Antibody Fv substitutions against a HAD family hydrolase

The target is a HAD family hydrolase from Mycobacteriaceae.

Target sequence: MKTVTIAFDVDGTLRDNTITDAYVANERIRTLLITLAGMKNTRIMVWSGGGEGYARRAADAMGIVKYVDVYADKGYGGYDAEGRPIFHTDLLPDIAFDDIEECELGALNLIVDEKGFTPGYVPPGDRPSRT

Starting Fv, with VH and VL each numbered sequentially: VH: EVKLEESGGGLVQPGGSMKLSCATSGFDMFVIHFDWVRQSPEKGLEWVAEILYSGSNGATYYAESVKGRFTISRDDSKRRVYLQMNTLRAEDTGIYYCTGRLHDRRYLPYWGQGTLVTVSA VL: DVVMTQTPLSLPVSLGNQASISCRSSQSVKAGRSSNLLHWYLQKPGQSPKLLIYKASKRFSGVPDRFSGSGSGTDFTLKISRVEAEDLGVYFCSQSLRRPLTFGSGTKLEIK

Computed backbone of the complex, before any changes:
């Protein structure tokens, strides 16, 4: 059985979308990471355009270091003429969780918002009235 | 709490020089890109310069109107961002804002209060 | 450069009524398949601009839900469902797809 590498971005994915040093976790995605880390043949990677050291500091602040197998730099290099983000990484995760729709660094890419939902998802209790 | 505070503005003659400073606090500066944006009645809001976080080689980018005259820089140990402005022109007059954003964000969520630069004979 | 055109330039409104502001870009600001790098800022009198809406429709932290953004490609709209006195100021749209970042000329929201 081959190992499945599952990558999680930090900002806007594992944590809130602020620049503060409070590191408020996105609890839905944090819980998902912990759950997947318990599965056989999985490798949990946490990475960031802010670098490997930042990725580890964020994981430590959110209490998930013991579930993470790999910390990595996404190699963010700005964006090209078409507005696509440039990433200088040779890492090829099987599954990548990210909040940036333009970021397609995994074989399967799952885009989430900072609350752990698909962008644009409206929970049933928040949906507009039909009248 | 995120804070950005510009200083160093004032009156300067055309052809002169001025250095703006931006003091920062409340965040991990190593993952933050900074921009300078200026505002004038004639041109409205105008992006001036960008400096990427240090892990991206600290690359800088400039508006064509200031390229060769302005230099953006940062000193992460002092938590400061700078804008060195040389060969100033009347059209450089305006309020200069320091802004901060995450390394992979392309919108400007945090702005300082601004510092006024007046270029007049 | 991508030119951002806002209409109207001045928008008088009665408190409690809806306001609608249009922004048109000279080029598409759509990145990849789905992201629109179009943002809305409010500058209240005597203050610096504050981010309201990013990526056309996403409210920034602390922005009331009476603010909503919509549109794609080159045509975008900001709506305020029930204008309050604290909403007064100048609204700017901005694109960040292409350097240089560019801003609209602003729409001044004022009480009728």

All structures and binding effects described here are computed predictions, and none has been measured in an experiment.

1. VL S35, in CDR-L1, hydrogen bonds to target E102 and rests against it. The substitution S35T keeps the hydroxyl and adds a methyl group. Does it raise predicted binding over the starting design, which serves as the reference? Result: It doesn't; predicted binding is about flat, and the reference stays. Threonine keeps the E102 contacts and also hydrogen bonds to target E101. An added polar contact may be worth little when water could satisfy the same groups.

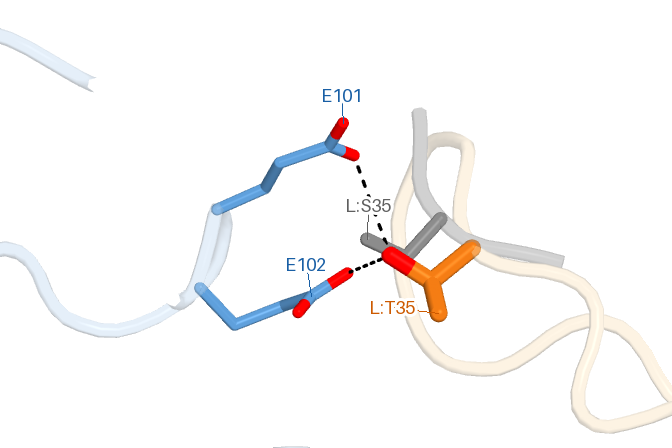
VL S35T beside target E101 and E102, with the old side chain in gray, the new one in orange and target residues in blue. Each close-up shows one of several predicted models, with close polar atoms joined by dashes; the text counts only contacts that most of the models share.

2. VH L102, in CDR-H3, lies against target D11 and I19, while VL R99, in CDR-L3, has no lasting target contact. What verdict would you give VH L102Q with VL R99K? Result: Unfavourable; predicted binding falls sharply, and neither substitution is kept. The Fv can no longer be placed reliably on the target, so its new contacts are unknown. A polar amide may be a poor replacement for leucine beside I19, but the two changes are not tested separately.

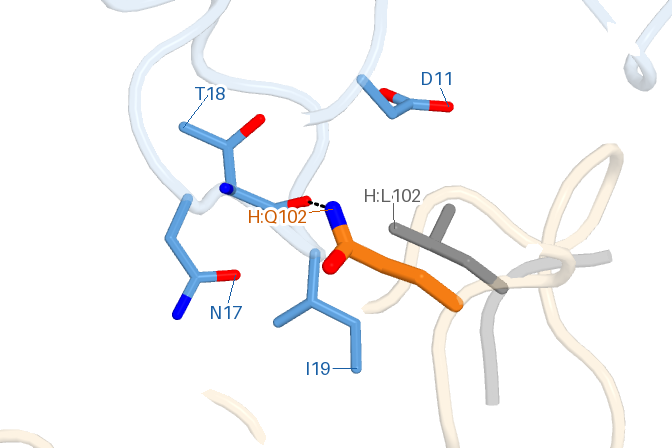
VH L102Q with target D11, N17, T18 and I19.

3. VH D28, in CDR-H1, forms a salt bridge with target R57. This round pairs VH D28S with VL R99P, again at the CDR-L3 position that lacks a regular partner. Does the pair leave binding unchanged? Result: No, predicted binding drops steeply, and the reference stands. No dependable bound arrangement emerges. Serine cannot supply the charge that pairs with R57, and proline may distort CDR-L3, so either or both could be responsible.

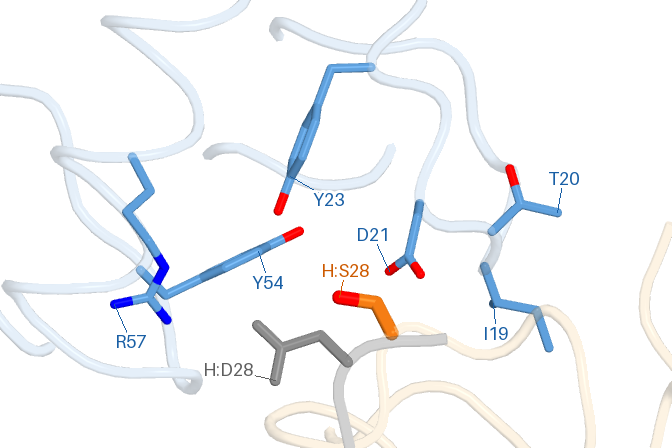
VH D28S among target residues including D21, Y23, Y54 and R57.

4. VL Y54, a framework residue, hydrogen bonds to target N17. Is VL Y54V an upgrade or a downgrade for binding? Result: A predicted downgrade, so tyrosine stays. Valine makes no persistent target contact. The salt bridge from VL K55 to target E101 also disappears, as does the contact of VH V2 with target I19. The likely reason is that valine has neither the reach nor the hydroxyl to engage N17.

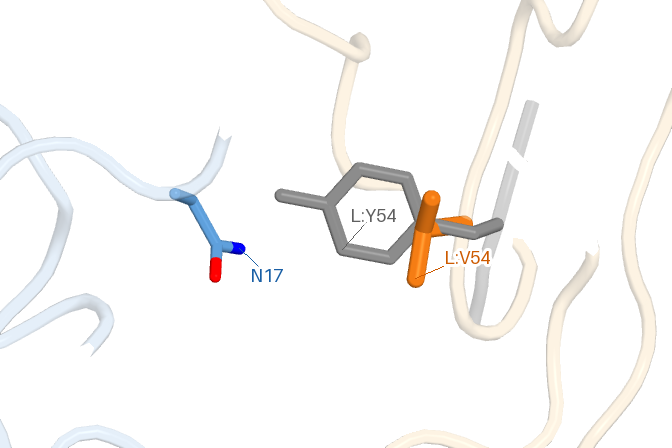
VL Y54V and target N17.

5. VL R98, in CDR-L3, only grazes target A81. Does VL R98A show enhanced affinity over the reference? Result: No, predicted affinity is comparable, and the substitution is not adopted. Alanine has no regular target partner, and VH V2 loses its contact with target I19. Removing a long, charged side chain to so little effect suggests that this arginine contributes little to the interface.

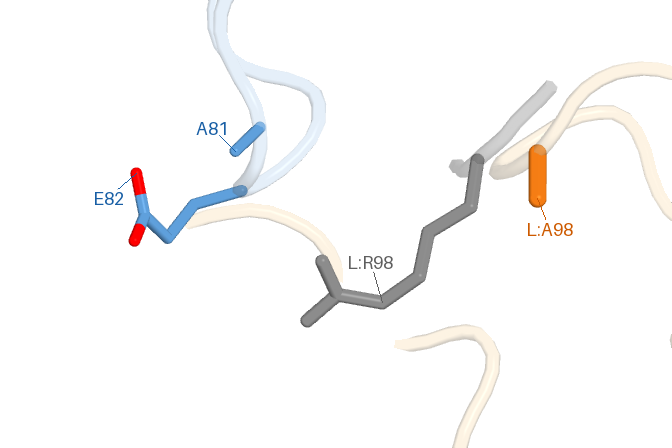
VL R98A with target A81 and E82.

6. VH S56 sits in CDR-H2 without consistently touching the target. Does VH S56P raise binding? Result: It doesn't; it lowers predicted binding and is discarded. Proline finds no partner either, but contacts shift elsewhere. VH Y110 gains a hydrogen bond to the target T18 backbone, while VH V2 parts from target I19, VH V31 parts from target G50, and VL Y54 loses its bond to target N17. Proline's restricted backbone may reshape the loop and alter how the Fv sits.

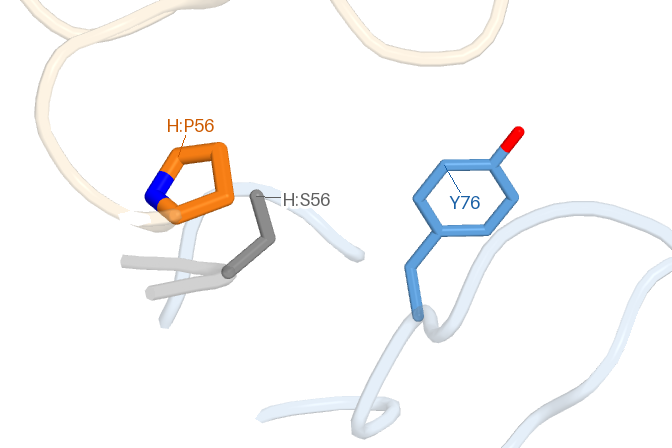
VH S56P and target Y76.

7. VL K30, in CDR-L1, has no sustained contact with the target. What verdict would you give VL K30L, which trades a positive side chain for a hydrophobic one? Result: Favourable; predicted binding goes up, and this variant becomes the reference. Leucine merely brushes target E82, so its direct contacts do not explain the gain. It may help CDR-L1 settle into a suitable shape.

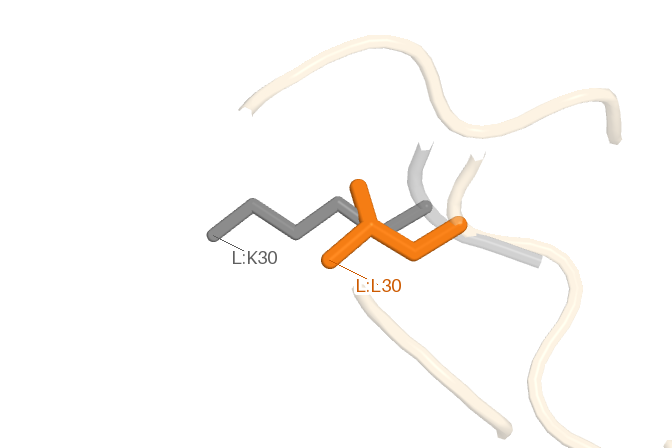
VL K30L, with no target residue near enough to be drawn.

8. VL G32, also in CDR-L1, makes a hydrogen bond from its backbone to that of target E82. Does VL G32K leave binding unchanged? Result: No, predicted binding goes down a long way, and glycine is retained. The backbone bond is gone, and lysine only skims target E102. The VH H103 backbone gains a hydrogen bond to target Y76, but VH Y107 loses its bond to target N17 and VL A31 leaves target G83. Glycine probably permits a close approach or backbone shape that lysine cannot match.

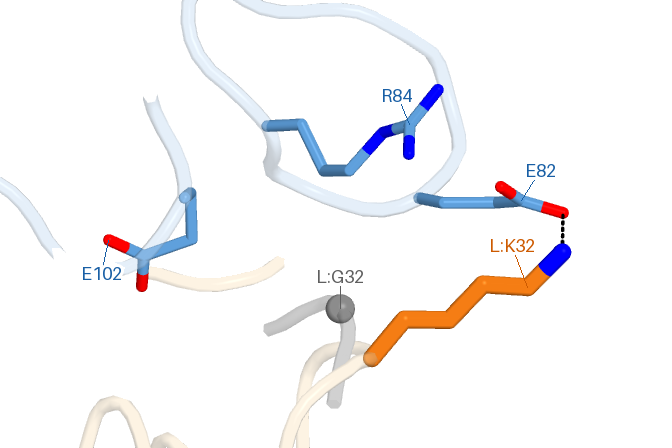
VL G32K with target E82, R84 and E102.

9. In CDR-H3, VH H103 rests on target G49, G50 and Y76 and hydrogen bonds to the G50 backbone. VH D104 touches target Y76 and I100, close to the like charge of target D9. Is VH H103Y with D104S an upgrade or a downgrade? Result: Neither; it is a sideways move in predicted binding, and the reference holds. Tyrosine contacts G49 and Y76 and bonds to the G49 backbone, while the serine's backbone bonds to target Y79. VH D28 gains a hydrogen bond to target Y23, and VH V2 loses target I19. Relief of charge repulsion may offset lost packing, though the individual effects are unknown.

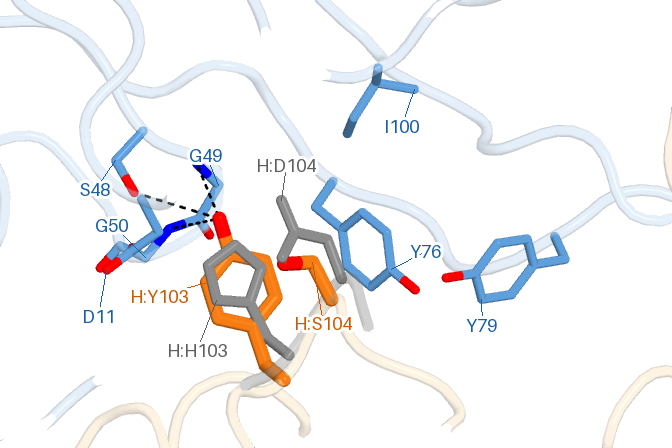
VH H103Y and D104S among target residues including G49, G50, Y76, Y79 and I100.

10. VH Y110, in CDR-H3, leans on target I19. Does VH Y110Q show enhanced affinity over the reference? Result: No, modelled affinity is comparable, so tyrosine remains. Glutamine still lies against I19, and VH R105 gains packing against target D11. The methylene groups of glutamine may provide enough surface here, which suggests that the aromatic ring is dispensable.

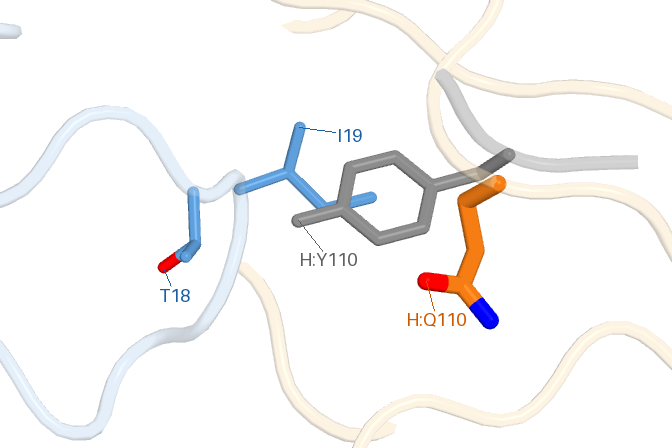
VH Y110Q beside target T18 and I19.

11. VH Y53, in CDR-H2, hydrogen bonds to the target G49 backbone. VH R105, in CDR-H3, hydrogen bonds to target N17 and the D11 backbone and forms a salt bridge with target D99. What verdict would you give VH Y53T with R105Y? Result: Unfavourable; predicted binding is much weaker, and the pair is dropped. Threonine has no lasting target contact. The new tyrosine keeps the D11 bond, touches target N17 and I100, and hydrogen bonds to D99, but has no charge for a salt bridge. Other contacts rearrange, including loss of the bond from VH Y107 to target N17. Both the shorter side chain at VH 53 and the missing charge at VH 105 are plausible causes.

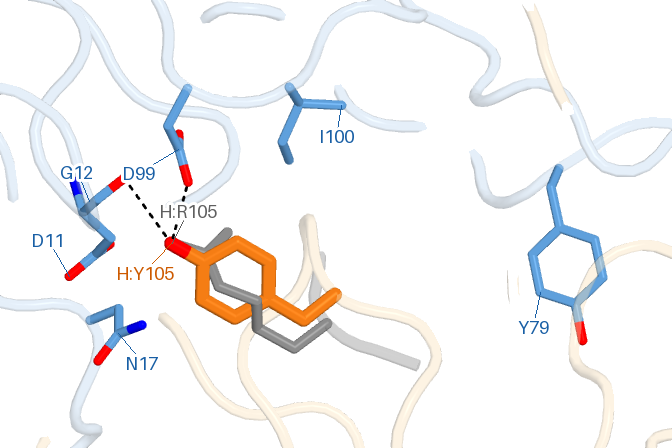
VH R105Y among target residues including D11, N17, D99 and I100.

12. VL G32 has its backbone bond to target E82, and VL L97, in CDR-L3, lightly touches target E82 and G83. Does VL G32K combined with L97S leave binding unchanged? Result: No, computed binding falls heavily, and the reference is kept. Lysine now forms a salt bridge with target E104, serine makes a backbone bond to the G83 backbone, and VH D28 bonds to target Y23. Since G32K alone is very costly in round 8, losing glycine and its E82 bond probably outweighs these additions.

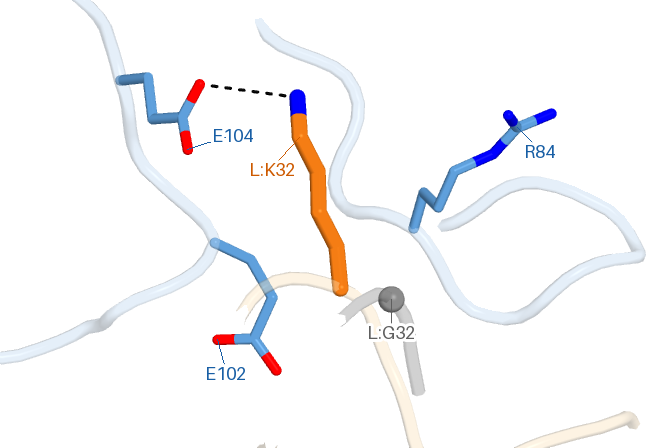
VL G32K with target R84, E102 and E104.

13. VH F30, in CDR-H1, makes only glancing contact with target G50. Is VH F30D an upgrade or a downgrade? Result: A predicted upgrade, and it joins VL K30L in the reference. Aspartate forms a salt bridge with target R57, which also pairs with VH D28. The gain likely comes from replacing an underused hydrophobic ring with a charge that complements the nearby arginine.

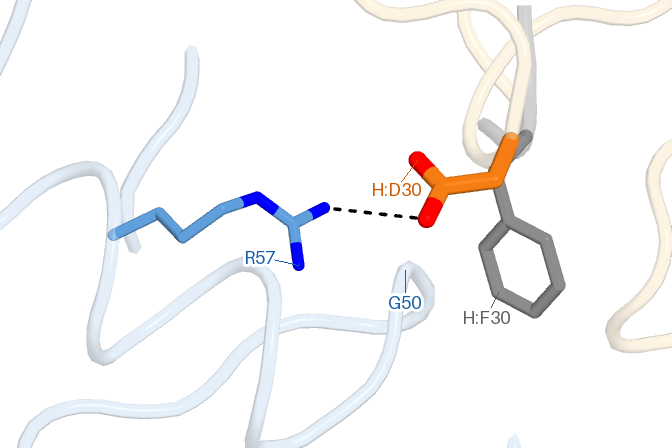
VH F30D with target G50 and R57.

14. VH G26, in CDR-H1, shares a backbone hydrogen bond with the backbone of target D21. Does VH G26H show enhanced affinity over the reference? Result: No, predicted affinity is diminished, and glycine stays. Histidine preserves the D21 bond. However, VH Y53 loses its packing against target G49, VH Y110 its bond to the target I19 backbone, and VL G32 its bond to target E82. These scattered losses suggest that the added bulk shifts the whole Fv.

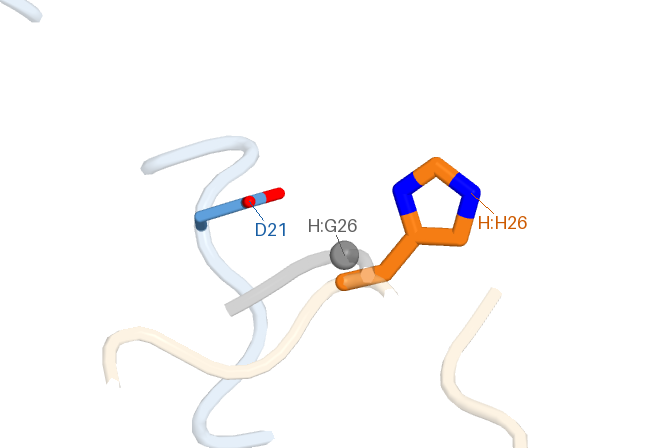
VH G26H beside target D21.

15. VH V31, in CDR-H1, nestles against target G50 and Y54. Does VH V31D raise binding? Result: It doesn't; it lowers predicted binding severely and is rejected. The modelled complex is too uncertain for contacts to be read. Burying a carboxylate against a glycine and an aromatic ring probably strips away its water without offering a countercharge, whereas the aspartate next door at VH 30 can pair with target R57.

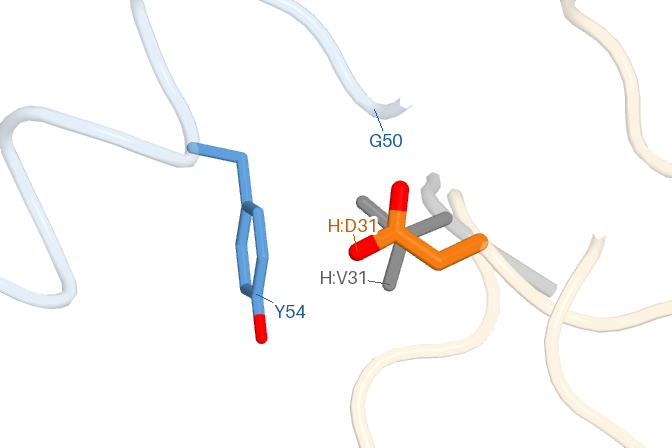
VH V31D with target G50 and Y54.

16. VH F27, in CDR-H1, lies against target I19. VH Y53 hydrogen bonds to the target G49 backbone and, in this reference, rests on target G49 and Y76. What verdict would you give VH F27I with Y53Q? Result: Unfavourable; predicted binding goes down, and neither is carried forward. Isoleucine still touches I19, and glutamine keeps the hydrogen bond but loses the packing. VH H103 also loses packing against target G50, and VH Y110 its bond to the I19 backbone. A role for the tyrosine ring would fit round 11 too, but neither round isolates it.

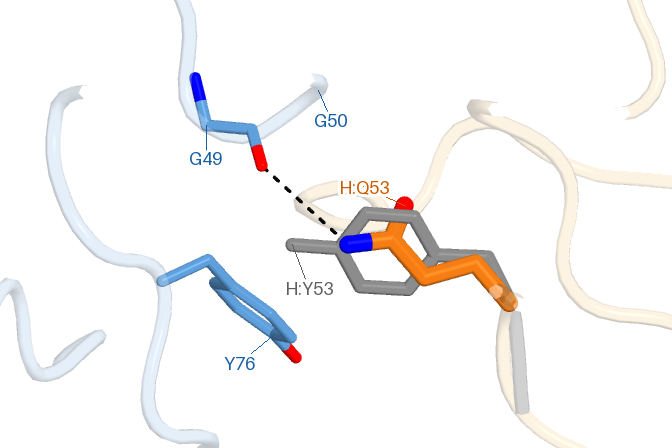
VH Y53Q with target G49, G50 and Y76.

17. VH I32, in CDR-H1, contacts target I19, while VH G55, in CDR-H2, has no regular target partner. Does VH I32V with G55N leave binding unchanged? Result: No, predicted binding goes up, and both enter the reference. Valine maintains the I19 contact, asparagine just reaches target G49 and D73, and VL S35 loses its hydrogen bond to target E102. These small changes do not clearly explain the gain, and neither substitution can be credited alone.

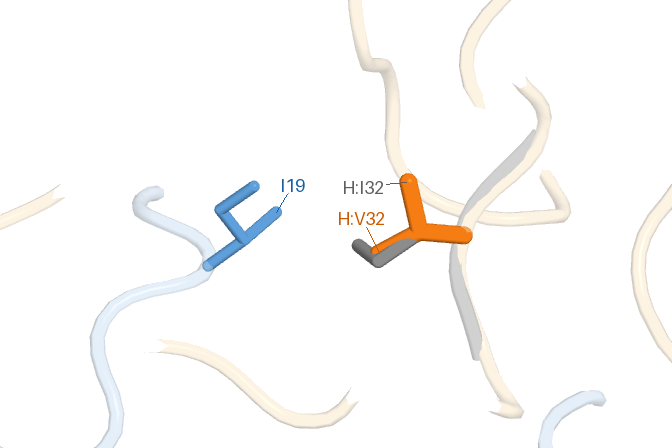
VH I32V beside target I19.

The best design overall carries VL K30L with VH F30D, I32V and G55N. It is predicted to bind far better than the starting Fv, and its interface is modelled with confidence.

Final Fv: VH: EVKLEESGGGLVQPGGSMKLSCATSGFDMDVVHFDWVRQSPEKGLEWVAEILYSNSNGATYYAESVKGRFTISRDDSKRRVYLQMNTLRAEDTGIYYCTGRLHDRRYLPYWGQGTLVTVSA VL: DVVMTQTPLSLPVSLGNQASISCRSSQSVLAGRSSNLLHWYLQKPGQSPKLLIYKASKRFSGVPDRFSGSGSGTDFTLKISRVEAEDLGVYFCSQSLRRPLTFGSGTKLEIK

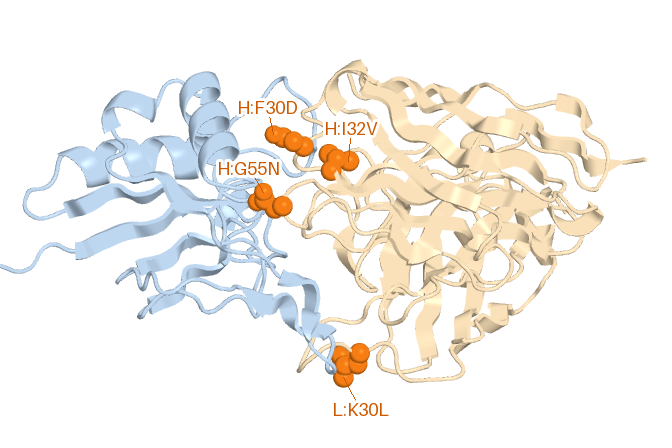
The final complex, with the target in pale blue, the Fv in pale orange and side chains that differ from the start as orange spheres.

The predictions favour a binder that surrounds target I19 with nonpolar surface, supplied here by VH V2, F27, V32, L102 and Y110, although glutamine serves about as well at VH 110. They favour acidic side chains at VH 28 and 30 for target R57, next to a small hydrophobic residue at VH 31 for target G50 and Y54. Rings at VH 53 and 103 cover the region around target G49.

The favoured design also meets target N17 with hydrogen bonds from VH R105, VH Y107 and VL Y54. Basic side chains face the target's acidic loop: VH R105 pairs with D99, VL K55 and K58 with E101, and VL R33 with E104. Leucine at VL 30 and the combination of VH V32 and N55 are preferred for reasons the contacts leave open.

The predictions argue against bulky replacements for the glycines at VH 26 and VL 32, aspartate at VH 31, proline at VH 56 and valine at VL 54. Replacing VH D28, Y53, L102 or R105 also looks risky, though that evidence comes only from paired substitutions. A new hydrogen bond or salt bridge is most likely to help when the existing packing and backbone contacts survive.